# Mutating a minibinder against an Hpt domain-containing protein

The target was an Hpt domain-containing protein from Bdellovibrionota, or possibly one domain of it.

Target sequence: MEVPEAMQTRYVERRKQDLEVCRKNLALQKFSELEKVGHQLKGNGVTFGFDDISVIGKRMEVAAAEANVHEMEKALKDLSHWVKQHLN

Starting binder sequence: NQQQQQQLERAIDDFWRKVEAAKSKAELMEAIDDFVEVVRKDAPGVSPEAISSQVDLALDARPDLANQQ

Computed backbone of the complex, before any changes:
């Protein structure tokens, strides 16, 4: 399913906002908030045609449930790279 | 404690603003040094792992600057 360019731009901007919030929540050890975002990304990624975002979201959800800082950091690095590639 | 958490949130916000605004490796490293100092003064209960995680994320976010020289 193809998503119009304007909707992709808005989708990417929202993921940048998620990234910023998640970086802060990781430092604050707010794993329940990180798990919530991971769950949301898991679902909306496939909906918008971004399977890699759904994969990142699942990794975040699992890492948060386990309070695994290292795996969360790796997932957030992947999200950061994704956002940069899609913002131009 | 709430005061310490609010100060940490402010420090993180200020840190990422500086990371995104940085135009050189020196500015990026200054942002990192400022962050570590502010956290040690204003939020001393924060784990070293939380601090190092933020620094690692920032270096990864600005490879254009971190890899200069």
């Amino acid at each position: 399913m193809e998503v119009p360019e304007a909707m992709q731009t808005r989708y990417v901007e929202r993921r940048k906002q998620d990234l910023e919030v998640c970086r802060k929540n990781l430092a604050l050890q707010k794993f329940s908030e990180l798990e919530k975002v991971g769950h949301q990304l898991k679902g909306n990624g496939v909906t918008f045609g971004f399977d890699d975002i759904s994969v990142i979201g699942k990794r975040m959800e699992v890492a948060a449930a386990e309070a695994n800082v290292h795996e969360m950091e790796k997932a957030l690095k992947d999200l950061s790279h994704w956002v940069k590639q899609h913002l131009n | 404690n709430q005061q310490q958490q609010q100060q940490l949130e402010r420090a993180i916000d200020d840190f990422w603003r500086k990371v995104e605004a940085a135009k050189s490796k020196a500015e990026l490293m200054e942002a990192i040094d400022d962050f570590v100092e502010v956290v040690r003064k204003d939020a001393p209960g924060v784990s070293p792992e939380a601090i190092s995680s933020q620094v690692d994320l920032a270096l990864d976010a600005r490879p254009d600057l971190a890899n200069q020289q």

All structures and binding outcomes here were predicted by computation, not measured.

Trial 1. Trp16Gln + Ala61His was predicted to destabilize the complex greatly compared with the starting design, which remained the baseline. In binder helix 1, Trp16 had rested against target Arg23, while in helix 3 the backbone of Ala61 had hydrogen-bonded to target Lys84. The variant could not be placed reliably. Removing a broad aromatic surface may have been costly, but neither mutation was tested alone.

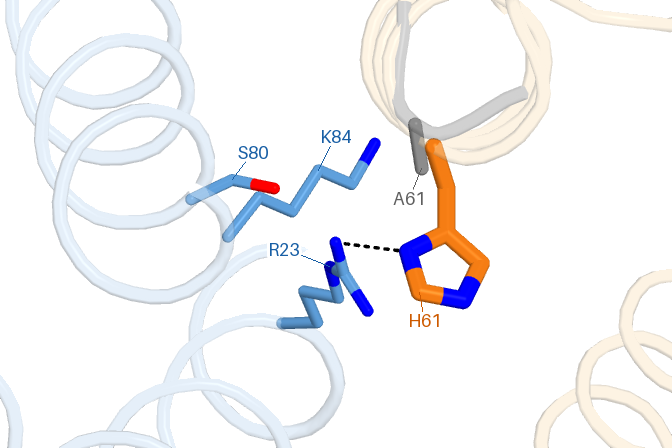
Ala61His near target Arg23, Ser80 and Lys84, with the old side chain gray, the new one orange and target residues blue. The close-ups each come from a single predicted structure, whose polar contacts are dashed; the discussion ignores those that don't recur across predictions.

Trial 2. With Asp60Gln, the modelled interface deteriorated. Asp60, in binder helix 3, had touched target Lys77 and His81 and hydrogen-bonded to the histidine. Glutamine kept only the Lys77 contact, and amid shifts in helix 1, binder Glu9 lost its salt bridge to target Lys30. The short carboxylate probably suited His81 better than the longer, neutral amide.

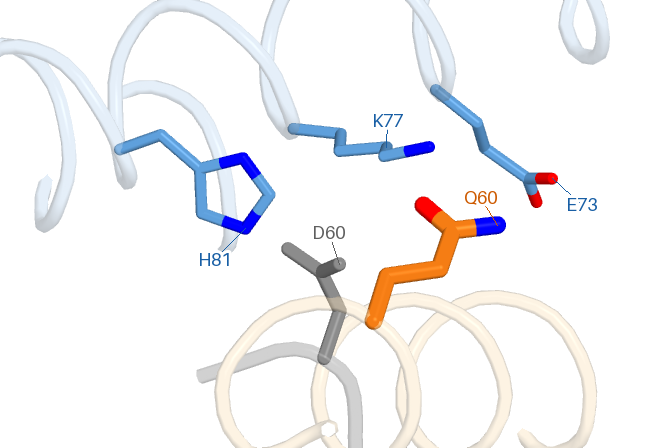
Asp60Gln beside target Glu73, Lys77 and His81.

Trial 3. Ser53Thr + Gln54Ser + Leu57Ala ranked far lower than the baseline. In binder helix 3, Ser53 had hydrogen-bonded to target Glu73, and Leu57 had leaned on the same residue. Binder Gln54 had touched target Ala27 and hydrogen-bonded to the backbone of target Arg23. No dependable arrangement emerged, so lost packing from the shortened side chains was only a possible cause.

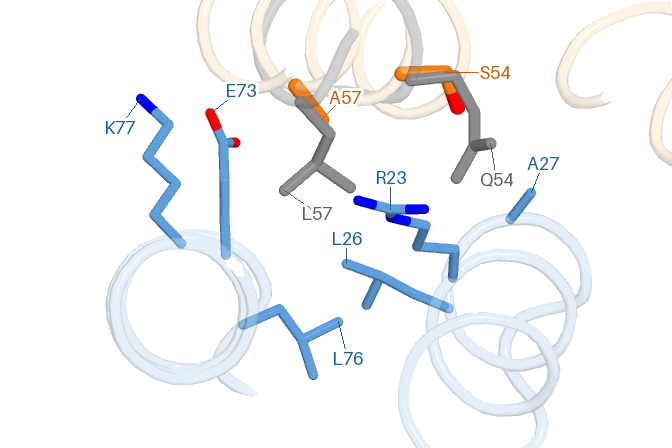
Leu57Ala and Gln54Ser overlaid on the earlier pose, with target Arg23, Leu26, Ala27, Glu73, Leu76 and Lys77.

Trial 4. Gln54Gly + Asp56Gly was predicted to weaken binding sharply. It removed binder Gln54's reach to target Arg23 and Ala27, along with the charge of binder Asp56, which had sat near the similarly negative target Glu73. The binder's position became uncertain. Glycine tends to loosen helices, which may have outweighed any relief from repulsion.

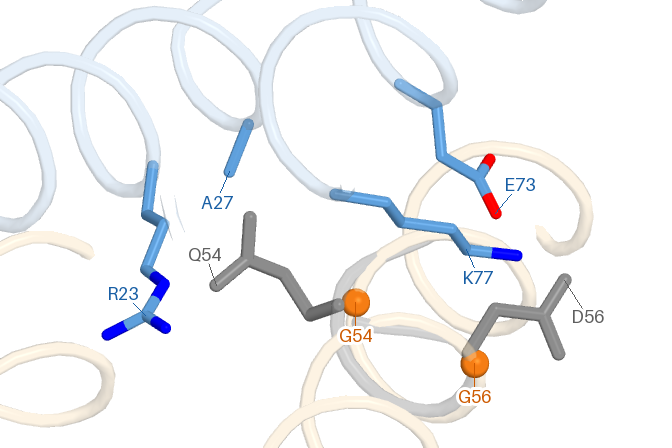
Gln54Gly and Asp56Gly overlaid on the earlier pose, with target Arg23, Ala27, Glu73 and Lys77.

Trial 5. Glu9Arg + Arg62Trp was predicted to be severely damaging. Glu9, in binder helix 1, had lain against target Leu28 and formed a salt bridge with target Lys30, whereas the binder's loop residue Arg62 only grazed target Lys84. Charge reversal at position 9 seemed the likelier cause, although this pair gave no trustworthy structure to inspect.

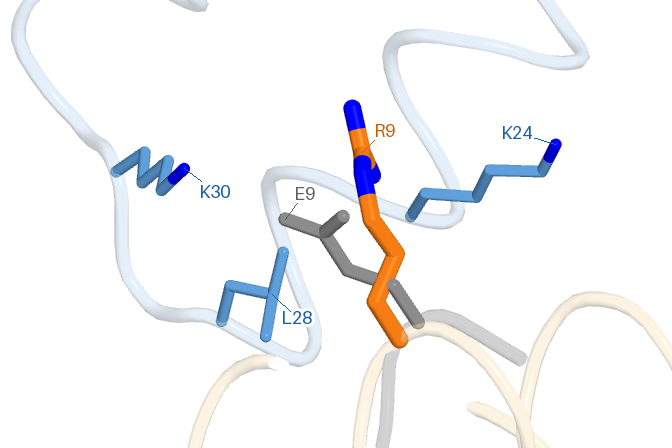
Glu9Arg near target Lys24, Leu28 and Lys30.

Trial 6. Ala61Gln ranked about level with the baseline and was not kept. The binder's backbone hydrogen bond to target Lys84 persisted, and the longer side chain added hydrogen bonds to target Arg23 and Ser80. These brought no evident gain, perhaps because exposed polar groups must give up water to pair.

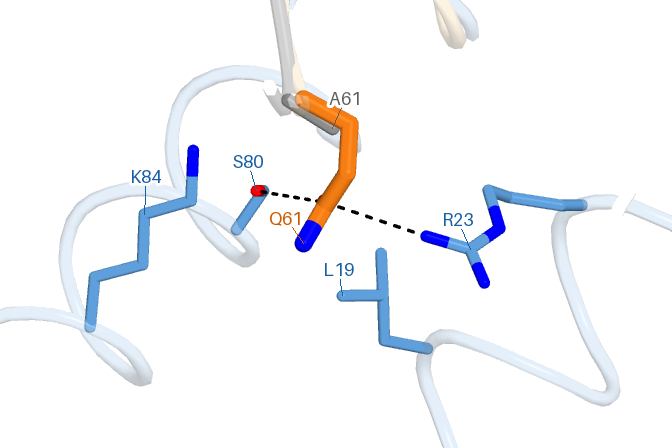
Ala61Gln among target Leu19, Arg23, Ser80 and Lys84.

Trial 7. The modelled interface deteriorated greatly with Gln5Thr + Glu9Asp + Gln54Leu. Binder Gln5 had only brushed target Leu28 and Lys30. Shortening binder Glu9 may have put Lys30 out of reach, and a leucine side chain at 54 could not hydrogen-bond to the backbone of target Arg23. Without a credible placement, these explanations remained untested.

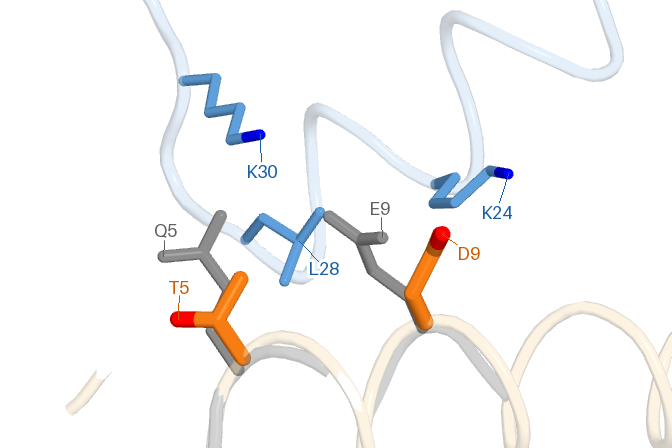
Glu9Asp and Gln5Thr overlaid on the earlier pose, with target Lys24, Leu28 and Lys30.

Trial 8. Ile12Glu + Asp56Glu ranked much lower. Ile12, in binder helix 1, had nestled against target Lys24 and Ala27, and glutamate put a charge in place of that nonpolar surface. Binder position 56 stayed negative, so repulsion from target Glu73 may have persisted. Either could have contributed, but the new contacts were unresolved.

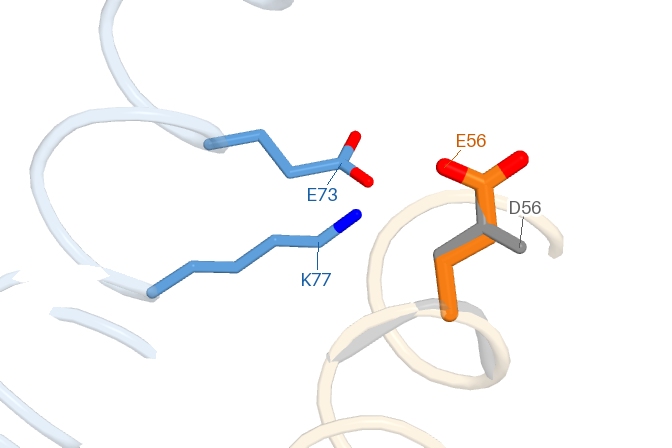
Asp56Glu overlaid on the earlier pose, with target Glu73 and Lys77.

Trial 9. Asp60Glu was predicted to weaken binding. The binder residue still met target Lys77 and gained a backbone hydrogen bond to target Lys84, but lost its packing and hydrogen bond with target His81. Since glutamine had also lost these, aspartate's shorter reach appeared to matter, and charge alone was insufficient.

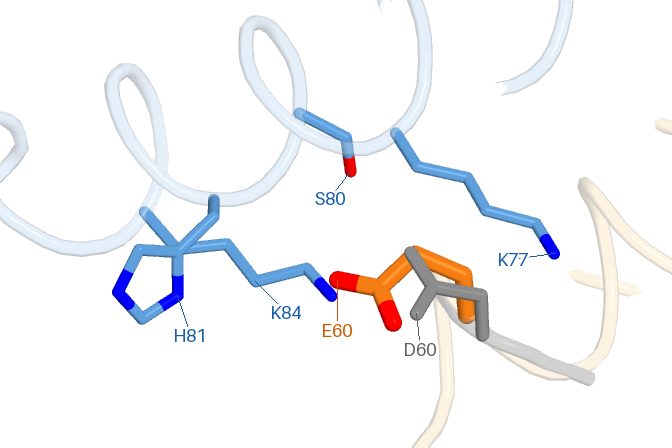
Asp60Glu beside target Lys77, Ser80, His81 and Lys84.

Trial 10. Glu9Arg alone was predicted to destabilize the complex severely. The binder again found no well-defined position, so this mutation was enough to reproduce the outcome of trial 5. An acid paired with target Lys30 had become a base, which that lysine and nearby target Lys24 plausibly repelled.

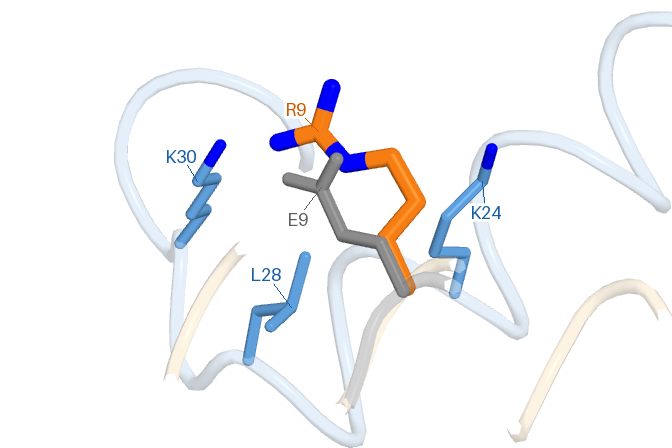
Glu9Arg overlaid on the earlier pose, with target Lys24, Leu28 and Lys30.

Trial 11. Ser53Val was predicted to strengthen binding greatly and became the baseline. The binder traded a hydrogen bond to target Glu73 for packing against it. In helix 1, binder Gln5, Leu8 and Diagonal neighbour Asp13 gained packing with target Leu28, Ala27 and Lys24, respectively, while binder Ile12 left Ala27. Valine may have seated the binder better by covering the nonpolar stem of Glu73, since even charged residues offer carbon surface.

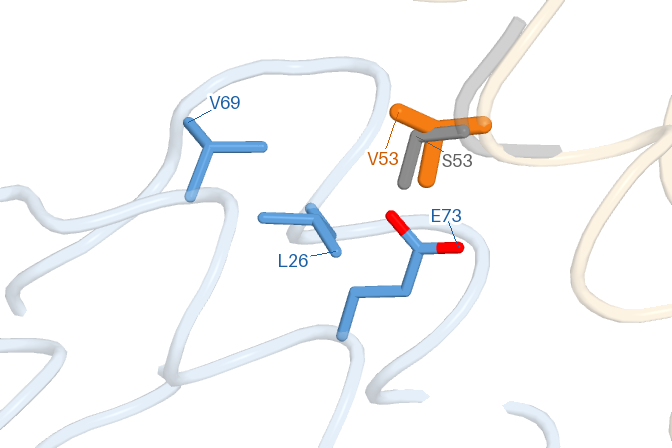
Ser53Val near target Leu26, Val69 and Glu73.

Trial 12. Leu8His ranked lower than the new baseline and was dropped. Like leucine, the histidine in binder helix 1 lay against target Ala27 and Leu28. Binder Ile12 and Val53 gained packing, but binder Gln5 lost its packing with target Leu28, and binder Asp56 lost a salt bridge it had by then formed with target Lys77. These mixed changes did not clearly explain the decline.

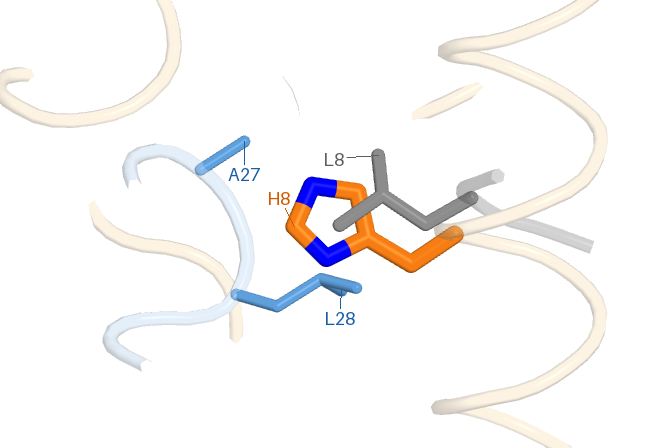
Leu8His beside target Ala27 and Leu28.

Trial 13. With Asp56Ser + Pro63Ser, the modelled interface improved, and both mutations were carried forward. Binder Asp56 had paired with target Lys77 at the price of lying near target Glu73, whereas neutral serine hydrogen-bonded to both. Ser63, in binder helix 4, only skimmed target Lys84, and binder Arg62 no longer held its positive charge near that lysine. Reduced repulsion was a plausible reason, though neither mutation could be credited alone.

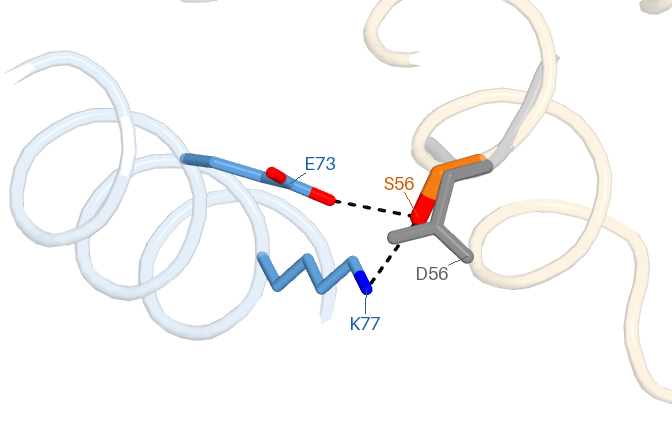
Asp56Ser with target Glu73 and Lys77.

Trial 14. Ser52Arg was predicted to be tolerated, with no clear gain, and the baseline stood. Serine at this site in binder helix 3 had made no lasting contact, while arginine formed a salt bridge with target Glu73. The cost of ordering a long, flexible side chain may have offset the attraction.

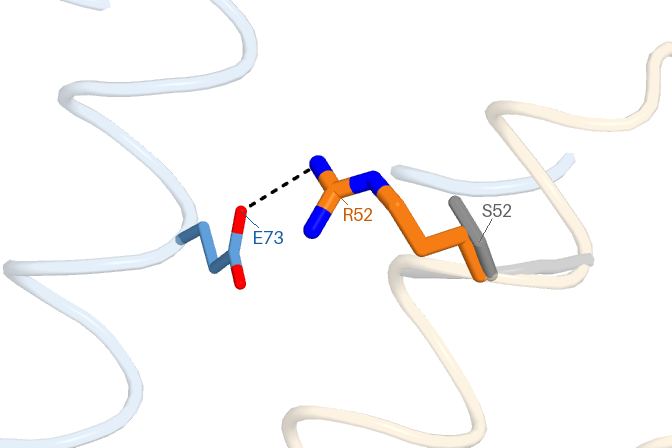
Ser52Arg near target Glu73.

Trial 15. Leu8His, now on the baseline carrying Ser56 and Ser63, ranked about the same and was not adopted. Leucine had touched target Leu28, and histidine reached target Ala27 as well. The contrast with trial 12 suggested that this mutation's cost depended on the rest of the binder.

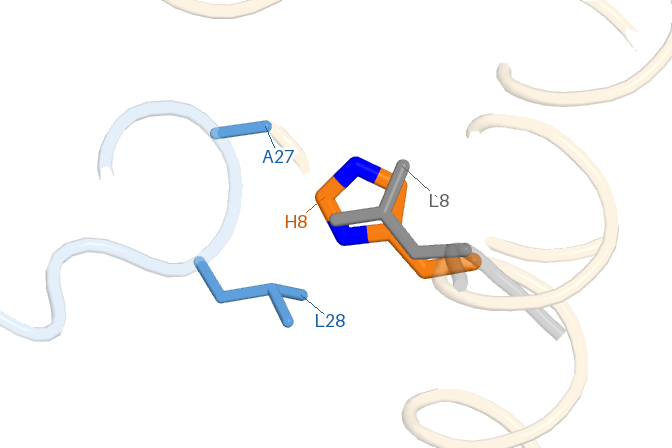
Leu8His with target Ala27 and Leu28.

Trial 16. Asp13Val left predicted binding essentially unchanged and was not retained. Asp13, in binder helix 1, had formed a salt bridge with target Lys24, which valine scarcely reached. Binder Asp60 also lost its packing against target His81. Neither interaction appeared essential in this setting.

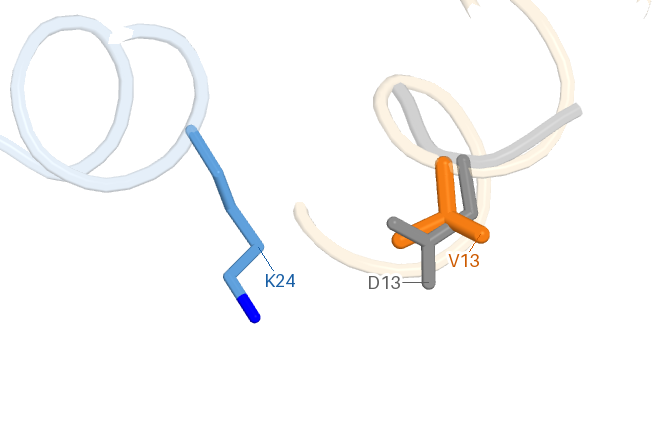
Asp13Val beside target Lys24.

Trial 17. Ile12Leu + Ala50Ile + Gln54Thr was predicted to be advantageous and became the baseline. Binder position 12 shifted from target Lys24 and Ala27 to Ala27 and Leu28. In helix 3, Ala50 had hardly reached target Ala27, but isoleucine settled against target Ala27, Gln29 and Val69, and binder Val53 also met Val69. Binder Thr54 gave up the hydrogen bond to target Arg23 and most contact with Ala27. Broader nonpolar packing may have outweighed those losses, but individual contributions were not isolated.

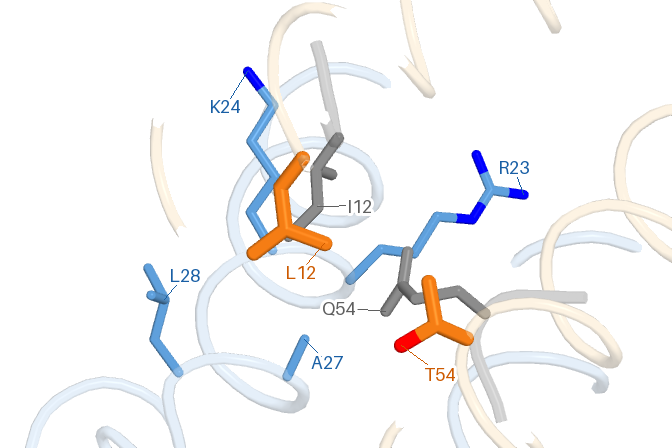
Ile12Leu and Gln54Thr near target Arg23, Lys24, Ala27 and Leu28.

Trial 18. Ala61Glu ranked roughly level with the baseline, which stayed in place. Glutamate kept the backbone hydrogen bond to target Lys84 and added salt bridges to target Arg23 and Lys84 and a hydrogen bond to target Ser80. Meanwhile, binder Ile50 and Leu57 lost packing with target Val69 and Leu76, respectively, possibly cancelling the polar gains.

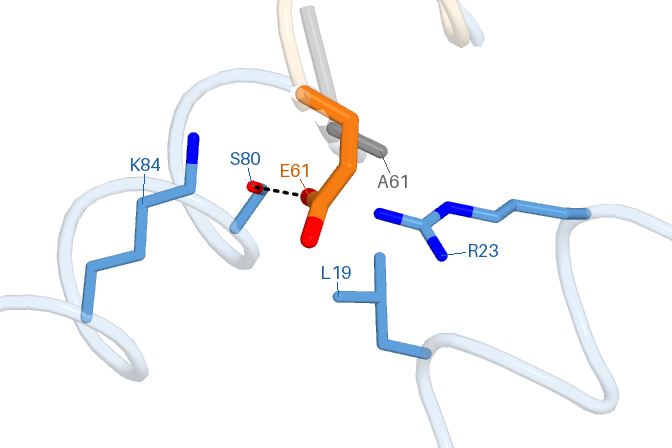
Ala61Glu among target Leu19, Arg23, Ser80 and Lys84.

The best design came from trial 17 and carried Ile12Leu + Ala50Ile + Ser53Val + Gln54Thr + Asp56Ser + Pro63Ser. It ranked far higher than the start, with a confidently predicted interface.

Final binder sequence: NQQQQQQLERALDDFWRKVEAAKSKAELMEAIDDFVEVVRKDAPGVSPEIISVTVSLALDARSDLANQQ

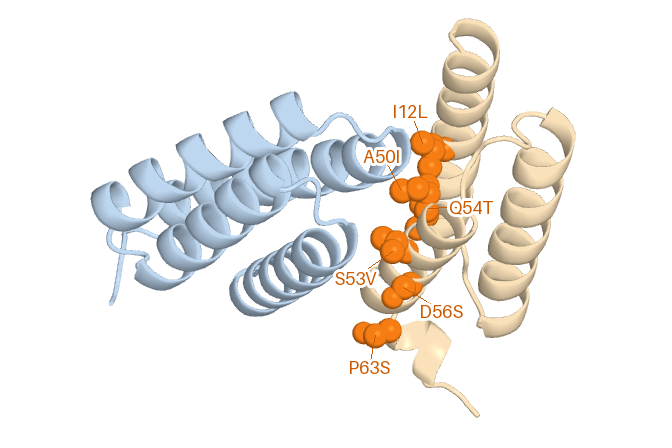
The final complex, with the target pale blue, the binder pale orange and side chains that differ from the start as orange spheres.

Against this target, the predictions favored nonpolar packing from two binder helices. In helix 1, Leu8 and Leu12 covered the target's Ala27 and Leu28 patch, and Trp16 lay against target Arg23 and Lys24. In helix 3, Ile50, Val53 and Leu57 covered the surface around target Val69, Glu73 and Leu76, with valine at 53 giving the only gain traceable to a single mutation.

Among the binder's polar positions, the predictions favored glutamate at 9, a short aspartate at 60 to hydrogen-bond with target His81 and, less certainly, neutral serine at 56 between opposite target charges. They argued against arginine at 9 and longer side chains at 60. Glycines in helix 3, a charge at 12 and loss of bulk at 16 or 57 also looked risky, though only in combination with other mutations. Extra polar bonds from positions 52 and 61 brought no predicted benefit.